# Fitting a minibinder to a YlmC/YmxH sporulation protein

A binder that covers a mixed surface has to shield greasy side chains from water without stranding the charged groups beside them. That is the problem on our target, a YlmC/YmxH family sporulation protein from Eubacteriales, where leucines and isoleucine on β-strands and loops lie among acidic and basic residues. Every structure and binding effect here is a model's prediction, not a measurement.

Target sequence: MPKRSTTCELREKDVINLCDGARLGHACDFEFDTCDGRICALIVCRETGFMGFGGEECFIIPWERIECIGEDAVLVKMQPDELCACEKERKKDKRRR

Starting binder: SPERAARRAELIAARQALFPRYVEQAREQGGGEADPDLVDRLMEQDPRYPEVRRRLVELNRSQ

Predicted starting complex, target first:
């Protein structure tokens, strides 16, 4: 049965990697296809430091890697080496594309 | 406040310690692989997890 949700609700959930049980963070942004509005990926961020240097670690999670969207958590299956890729700093503001 | 920050850190650590346990339990019951539906059910049924989340929300809202 298809279930609808909102980005506000998704942002409140913990994103958990089923491969090792690690918390990846929470959804801070979404990538979507501008032609049909389909969400293609979650941008998941977690705080990494207090040094005042804007430390957030961000991961791009393809939508097809989501195994379950539960009440409290989004469960994904990501290989560990796929997770060390992205340092999408929020200070860089968005894109103007 | 330092006391509030310490309480917050304890709750965050407690929450993070729960996630590997749910995955481990699902792997044991499923014979090697963690069934996502089982992990979700284990999390929803554990009263500790929603309680820790609730307390974190309340702590973040208070001054």
């Amino acid at each position: 049965m298809p279930k609808r949700s909102t980005t506000c609700e998704l942002r409140e959930k913990d994103v958990i990697n089923l491969c090792d049980g690690a918390r990846l963070g929470h959804a801070c942004d979404f990538e979507f296809d501008t032609c049909d509005g389909r969400i293609c990926a979650l941008i998941v961020c977690r705080e990494t430091g207090f040094m005042g240097f804007g430390g957030e670690e961000c991961f791009i999670i393809p939508w097809e890697r989501i195994e379950c969207i539960g009440e409290d958590a989004v469960l994904v299956k990501m290989q560990p080496d796929e997770l060390c890729a992205c340092e999408k700093e929020r200070k860089k503001d968005k894109r103007r594309r | 406040s330092p006391e509030r920050a310490a309480r917050r850190a304890e709750l965050i650590a407690a929450r993070q310690a729960l996630f590997p346990r749910y995955v481990e339990q699902a792997r044991e019951q499923g014979g090697g692989e963690a069934d996502p539906d089982l992990v979700d059910r284990l999390m929803e049924q554990d009263p500790r997890y929603p309680e820790v989340r609730r307390r974190l929300v309340e702590l973040n809202r208070s001054q």

The binder is a helical protein of 63 residues. Its first helix lays F19 and V23 against the target, the second contributes P36, V39, D40 and M43, and the third offers Y49 and R53. Each design makes replacements in the best binder so far, called the parent.

1. Q16D+F19Y is predicted to be strongly unfavorable for binding the target. In the parent's first helix, Q16 grazes target R23, while F19 rests against target D14, I16 and R23. The variant has no reliable pose. Another acid may be unwelcome near the target's aspartates, but the effects of the replacements cannot be separated.

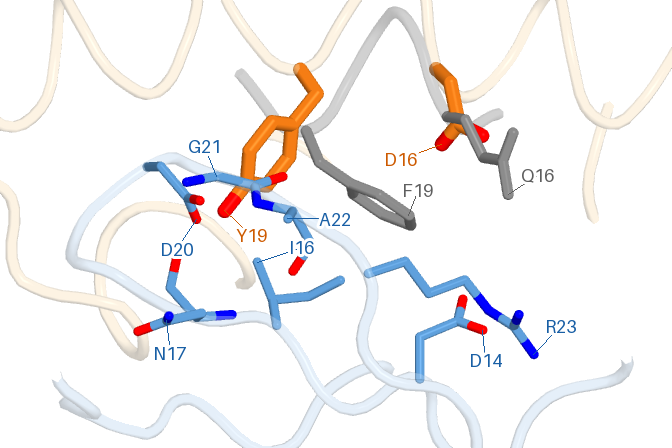
Q16D+F19Y overlaid on the parent's pose near target D14, I16 and R23, with old side chains gray, new ones orange and target residues blue. Only one of the repeated predictions is pictured each time, with dashes for its possible hydrogen bonds; the description keeps to bonds found in a majority of the models.

2. When V23Q+R53N is introduced into the parent, predicted binding declines sharply. Binder V23 sits against target L18 and G21, and R53 pairs with target D72 while hydrogen-bonding to the backbone of E12. No dependable complex emerges. Glutamine brings polarity to a nonpolar contact and asparagine lacks arginine's charge and reach, so either could be responsible.

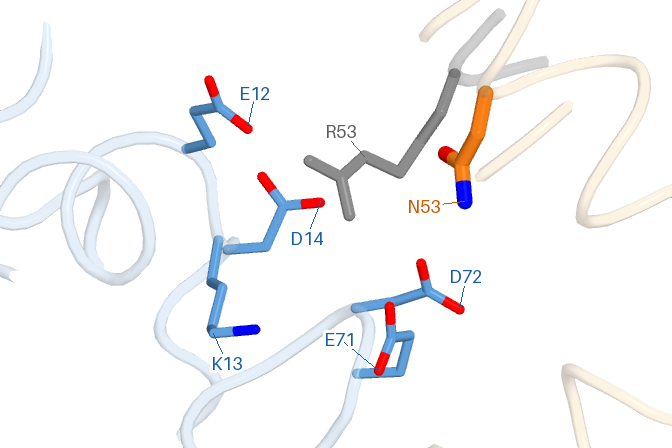
R53N overlaid on the parent's pose near target E12, E71 and D72.

3. With P20R+R27K in place, predicted binding rises. R20, like the proline before it, only brushes the target. K27, however, hydrogen-bonds to the backbone of target C19, where R27 had no lasting contact. The pose shifts, bringing binder F19 against target A73 and binder A34 against target L18. Removing a proline may also steady the first helix, so the credit is shared. This design becomes the parent.

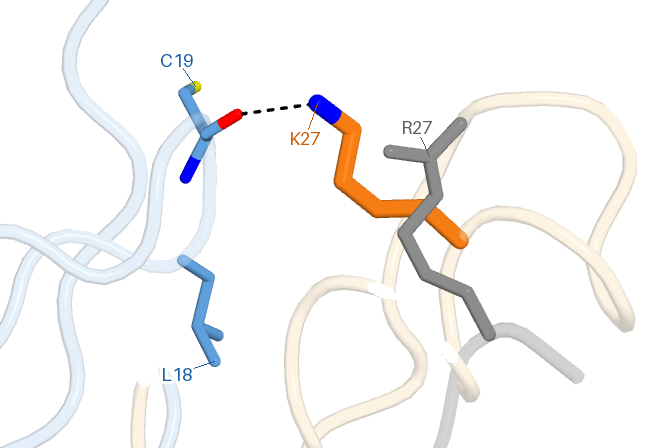
R27K beside target L18 and C19.

4. V23F is modelled as highly unfavorable. The valine nestles against target L18 and G21, but with phenylalanine the binder cannot be placed with confidence. Glycine has no side chain, which lets a helix approach closely, and an aromatic ring probably needs more room than that approach leaves.

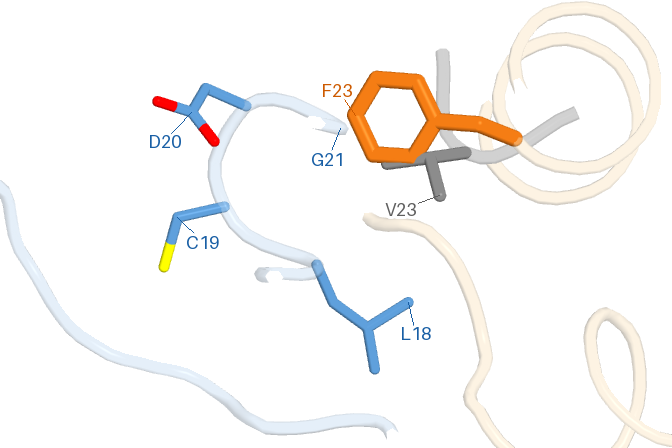
V23F near target L18, D20 and G21.

5. When A34P enters the parent, computed binding drops steeply. A34 lies in the loop after the first helix and touches target L18. Proline leaves the pose uncertain. It is also nonpolar, so the likelier trouble is its ring, which restricts the backbone and may reshape the loop.

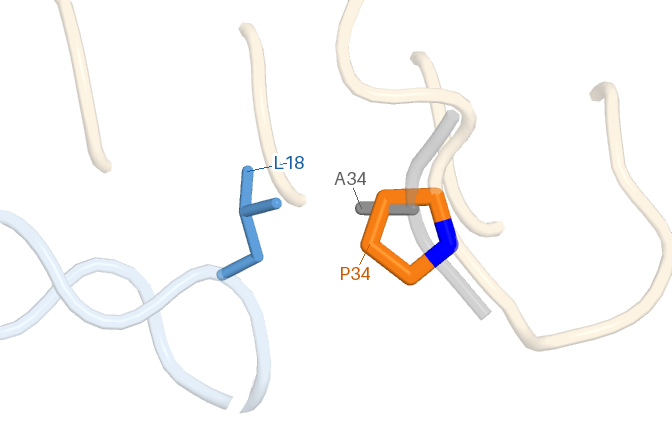
A34P beside target L18.

6. With E3A+F19Y in place, predicted binding stays about level. Position 3 makes no sustained target contact as either residue, and Y19 lies against target I16 and A73 just as F19 does. Keeping the aromatic ring seems to preserve the fit, with no evident benefit from the hydroxyl here. The parent is unchanged.

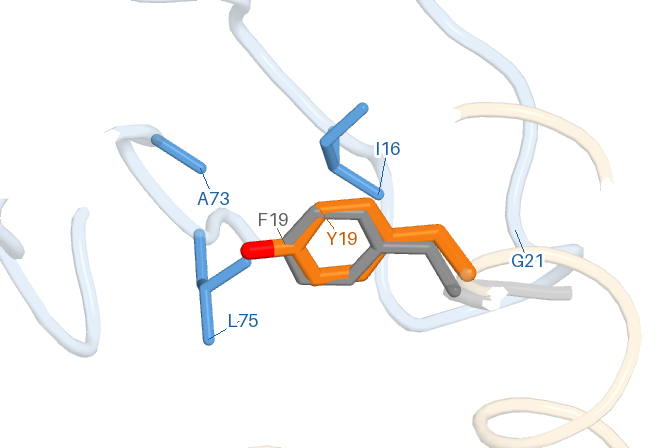
F19Y near target I16 and A73.

7. V23T is predicted to be very unfavorable. Threonine is nearly the size and shape of valine, yet the contact with target L18 and G21 gives way to an unreliable pose. This suggests that position 23 is sensitive to polarity as well as bulk: a hydroxyl pressed against leucine would lose water without gaining a hydrogen-bond partner.

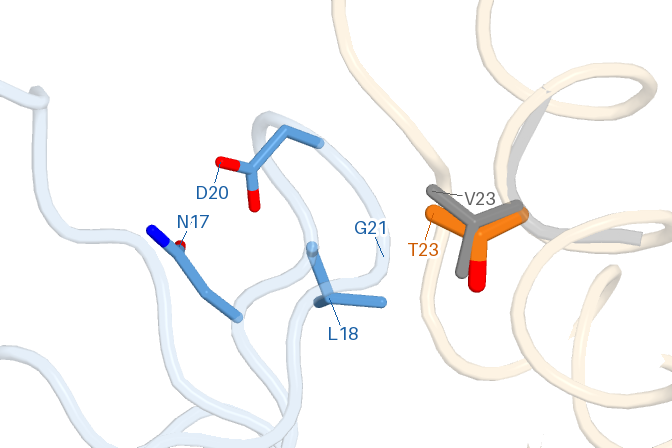
V23T overlaid on the parent's pose near target L18 and G21.

8. When R20A+P36I is introduced, modelled binding falls a long way. Binder R20 only skims target G21, whereas P36, in the second helix, sits against target L18 and E67. The variant finds no convincing pose. Losing the proline's compact shape is a plausible cause, although R20A could contribute.

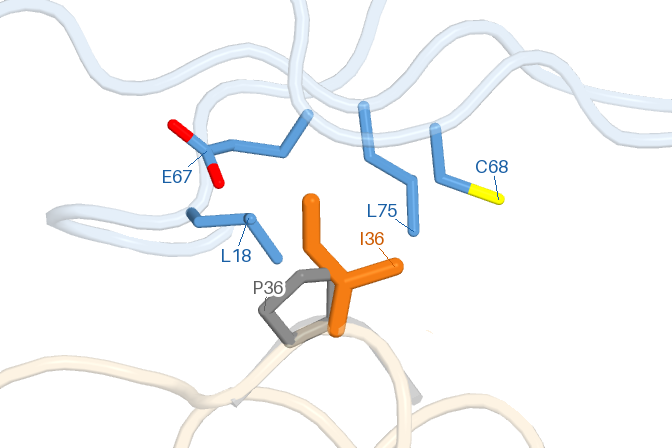
P36I overlaid on the parent's pose near target L18, E67 and C68.

9. With V23T+A34V in place, predicted binding plunges. Both original binder residues touch target L18, and the new pair yields no trustworthy complex. V23T alone has a similar effect in design 7, so we learn only that valine in the loop does not compensate.

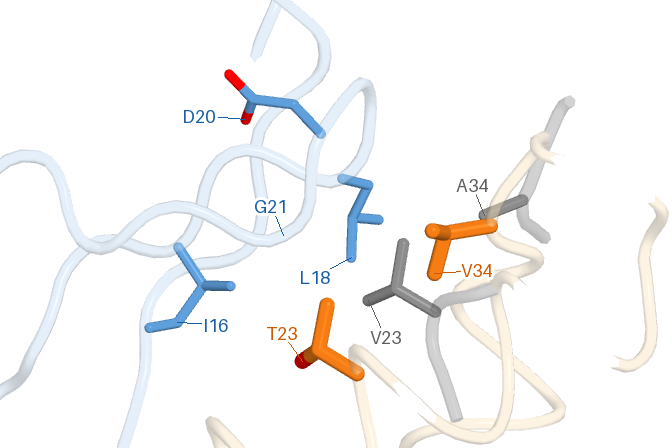
V23T+A34V near target I16, L18 and G21.

10. P36M+R53K is computed to be strongly unfavorable. The parent has P36 against target L18 and E67, and R53 forming salt bridges with target E71 and D72. The variant's placement is uncertain. Lysine keeps the positive charge, which casts some suspicion on the long, flexible methionine, though lysine cannot copy arginine's hydrogen-bond geometry either.

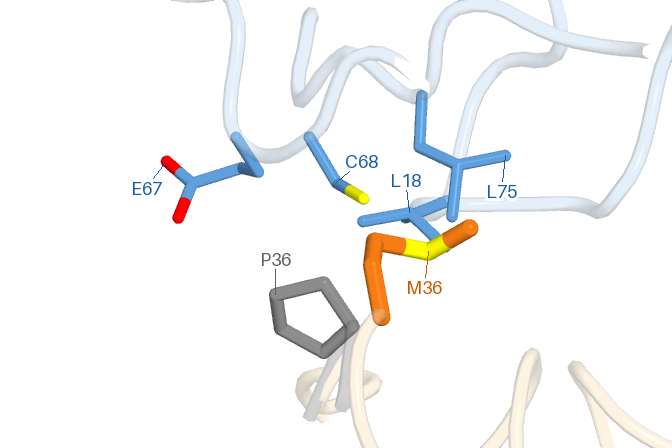
P36M overlaid on the parent's pose near target L18 and E67.

11. When E33W+Y49Q goes into the parent, predicted binding declines severely. E33, in the binder's loop, pairs with target K77, while Y49 in the third helix leans on target D72 and hydrogen-bonds to it. No reliable pose remains. Tryptophan cannot form the salt bridge and glutamine lacks the broad ring, so either loss might matter.

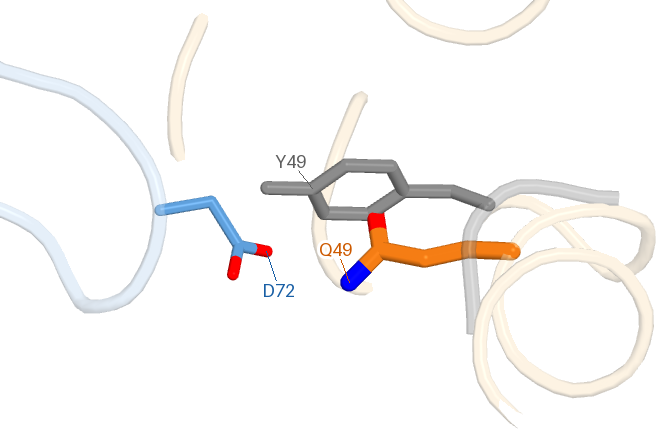
Y49Q overlaid on the parent's pose beside target D72.

12. With R20D+R53V in place, expected binding falls sharply, and the pose becomes doubtful. Valine cannot replace the salt bridges from R53 to target E71 and D72, and aspartate reverses the charge at a position skirting target G21. A more negative binder may suit this acid-bearing site poorly, but neither replacement is tested alone.

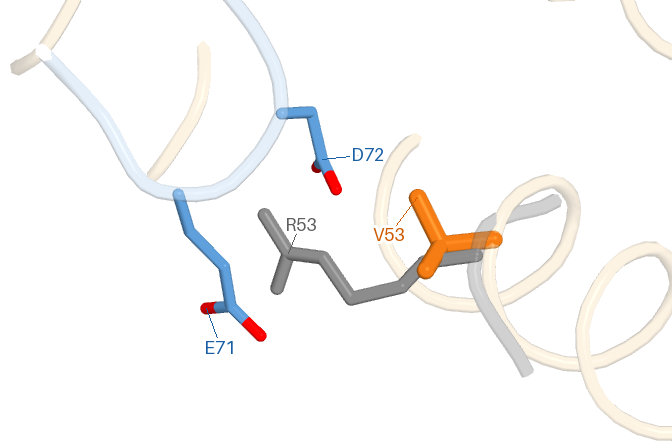
R53V overlaid on the parent's pose near target E71 and D72.

13. Q16M+F19D is predicted to be highly unfavorable. Binder Q16 rests on target R23, and F19 covers target I16 and A73. The variant has no well-defined complex. Trading that ring for a short, charged side chain is the natural suspect, since it would leave nonpolar surface poorly covered, though Q16M may play a part.

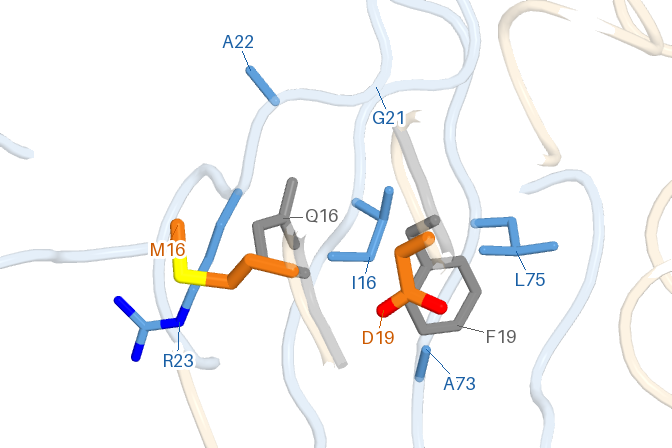
Q16M+F19D overlaid on the parent's pose near target I16, R23 and A73.

14. When F19Y+D40L is introduced, predicted binding improves. D40 has no stable contact in the parent, but L40 reaches target L75 from the second helix. Y19 stays on target I16 and A73 and adds a hydrogen bond to D72, while binder R53 loses its salt bridges. Since F19Y makes little difference alongside E3A, the new leucine pairing probably helps, although it is not isolated. Both replacements carry forward.

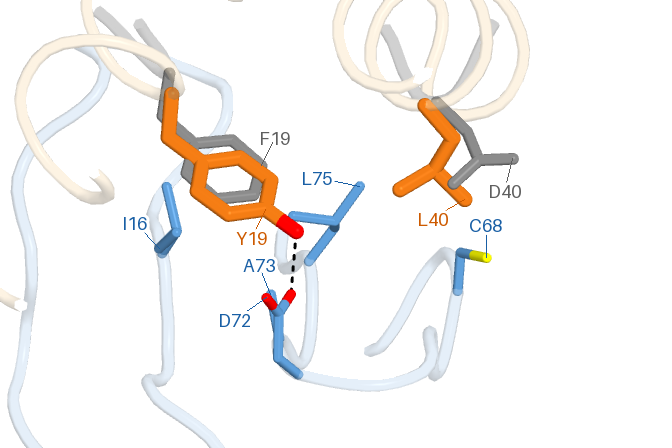
F19Y+D40L near target I16, D72, A73 and L75.

15. With L40M in place, computed binding holds roughly steady. Methionine meets target L75 just as leucine does, suggesting that this spot asks for nonpolar character more than an exact shape. The parent keeps leucine.

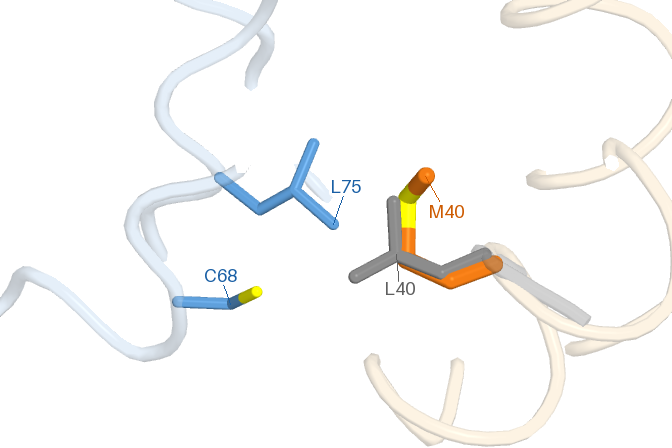
L40M beside target C68 and L75.

16. I12A is predicted to be favorable. I12, in the first helix, only grazes target D14, and alanine makes no persistent contact. Binder R15 moves from target D72 toward target R23, binder Q16 gains contact with target A22, and the hydrogen bond from Y19 to D72 disappears. The smaller, helix-friendly residue may let its neighbors settle, but the contacts do not clearly explain the gain. This is the new parent.

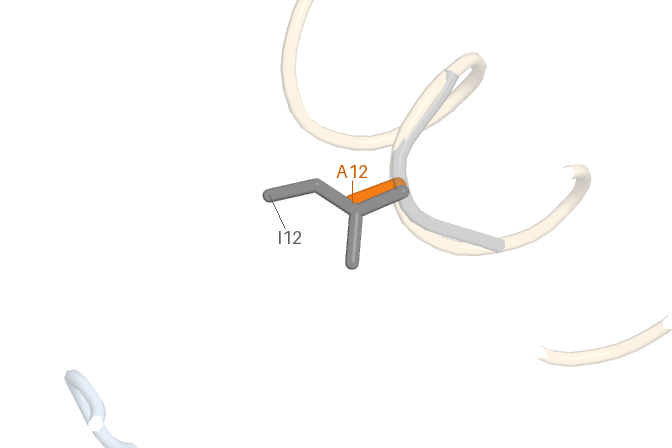
I12A with the old binder overlaid on the new pose, and no target residue close enough to draw.

17. When R15E+M43F is introduced into the parent, modelled binding declines steeply. R15 forms a salt bridge with target D14, whereas E15 puts a negative charge beside that same acid. F43 still touches target A73, as M43 does, and binder R53 switches from target D72 to D14. Charge repulsion is the likeliest explanation, though the bulkier ring may add to it.

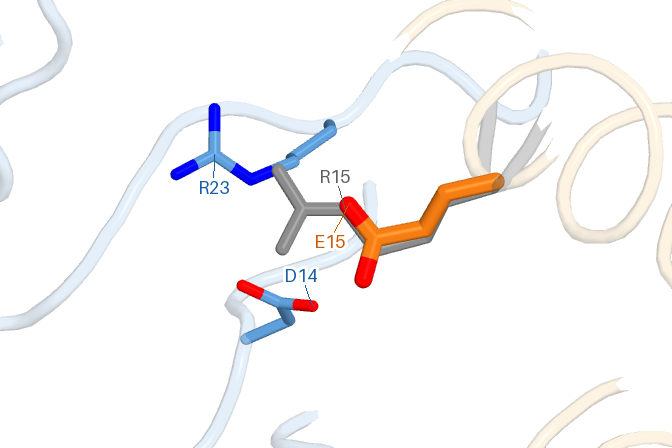
R15E near target D14 and R23.

18. With P36E in place, predicted binding falls dramatically. The proline fits against target L18, E67 and C68, and glutamate leaves no credible pose. It would put a charge beside both a leucine and another acid. Isoleucine and methionine also fare badly here in paired replacements, so proline's shape or rigidity may matter as well.

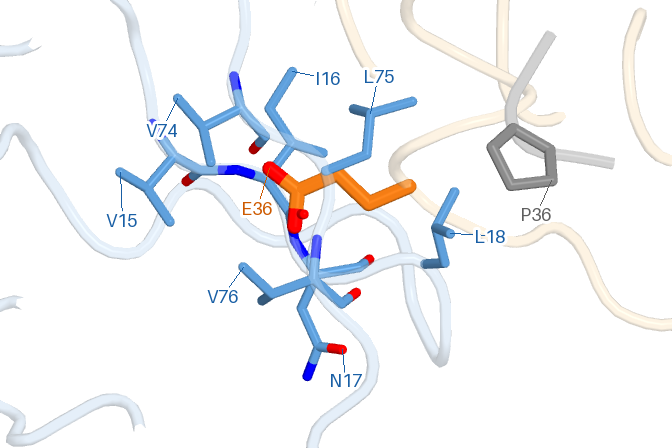
P36E overlaid on the parent's pose near target L18 and L75.

19. R15L+R20H is computed to be unfavorable. The binder takes a different pose, with L15 against target L18 and G21 and no salt bridge from that position to target D14. H20 loses the light touch that R20 has on target D20 and G21. The new nonpolar contact apparently fails to make up for the arginines, whose separate contributions remain unknown.

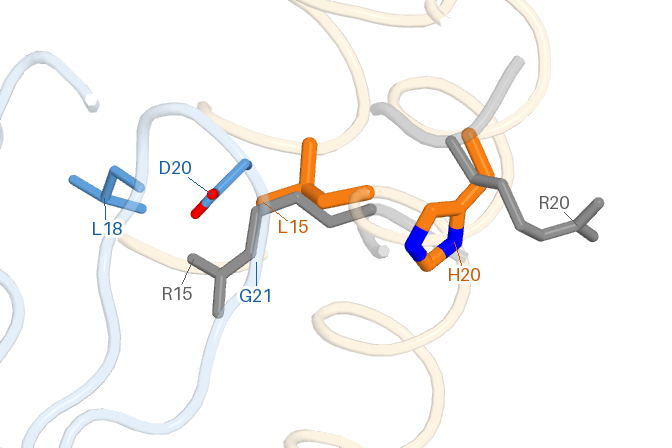
R15L+R20H near target L18, D20 and G21, with the old binder overlaid on the new pose.

Design 16 is the best overall, carrying I12A+F19Y+P20R+R27K+D40L. It has a confidently modelled interface and is predicted to bind far better than the starting design.

Final binder: SPERAARRAELAAARQALYRRYVEQAKEQGGGEADPDLVLRLMEQDPRYPEVRRRLVELNRSQ

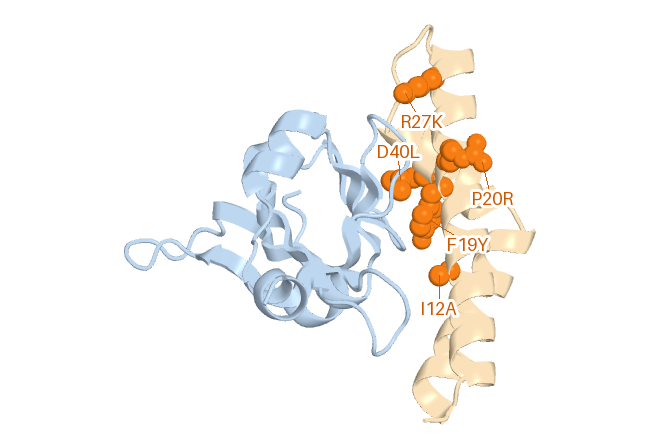
The final complex, with the target pale blue, the binder pale orange and side chains that differ from the start as orange spheres.

For this target, the predictions favor a closely fitted nonpolar center. Binder V23, P36 and V39 surround target L18, L40 covers target C68, G70 and L75, and M43 meets target A73. Position 23 wants a small nonpolar side chain, and position 36 does best with proline. Position 40 takes leucine or methionine, while position 19 takes phenylalanine or tyrosine over target I16. Alanine is preferred to isoleucine at 12 and to proline at 34.

Around that center, the models favor complementary polar groups: binder R15 with target D14, E33 with K77, and R53 with D72, which Y49 also touches. In the final complex, binder Y19 hydrogen-bonds to target D14, and binder Q16 and K27 to the target's backbone. These preferences are less certain because they come from paired replacements. The things to avoid are bulk or polarity at 23, a stiffened loop at 34, and acids at 36 or, probably, 15, where they would face acids on the target.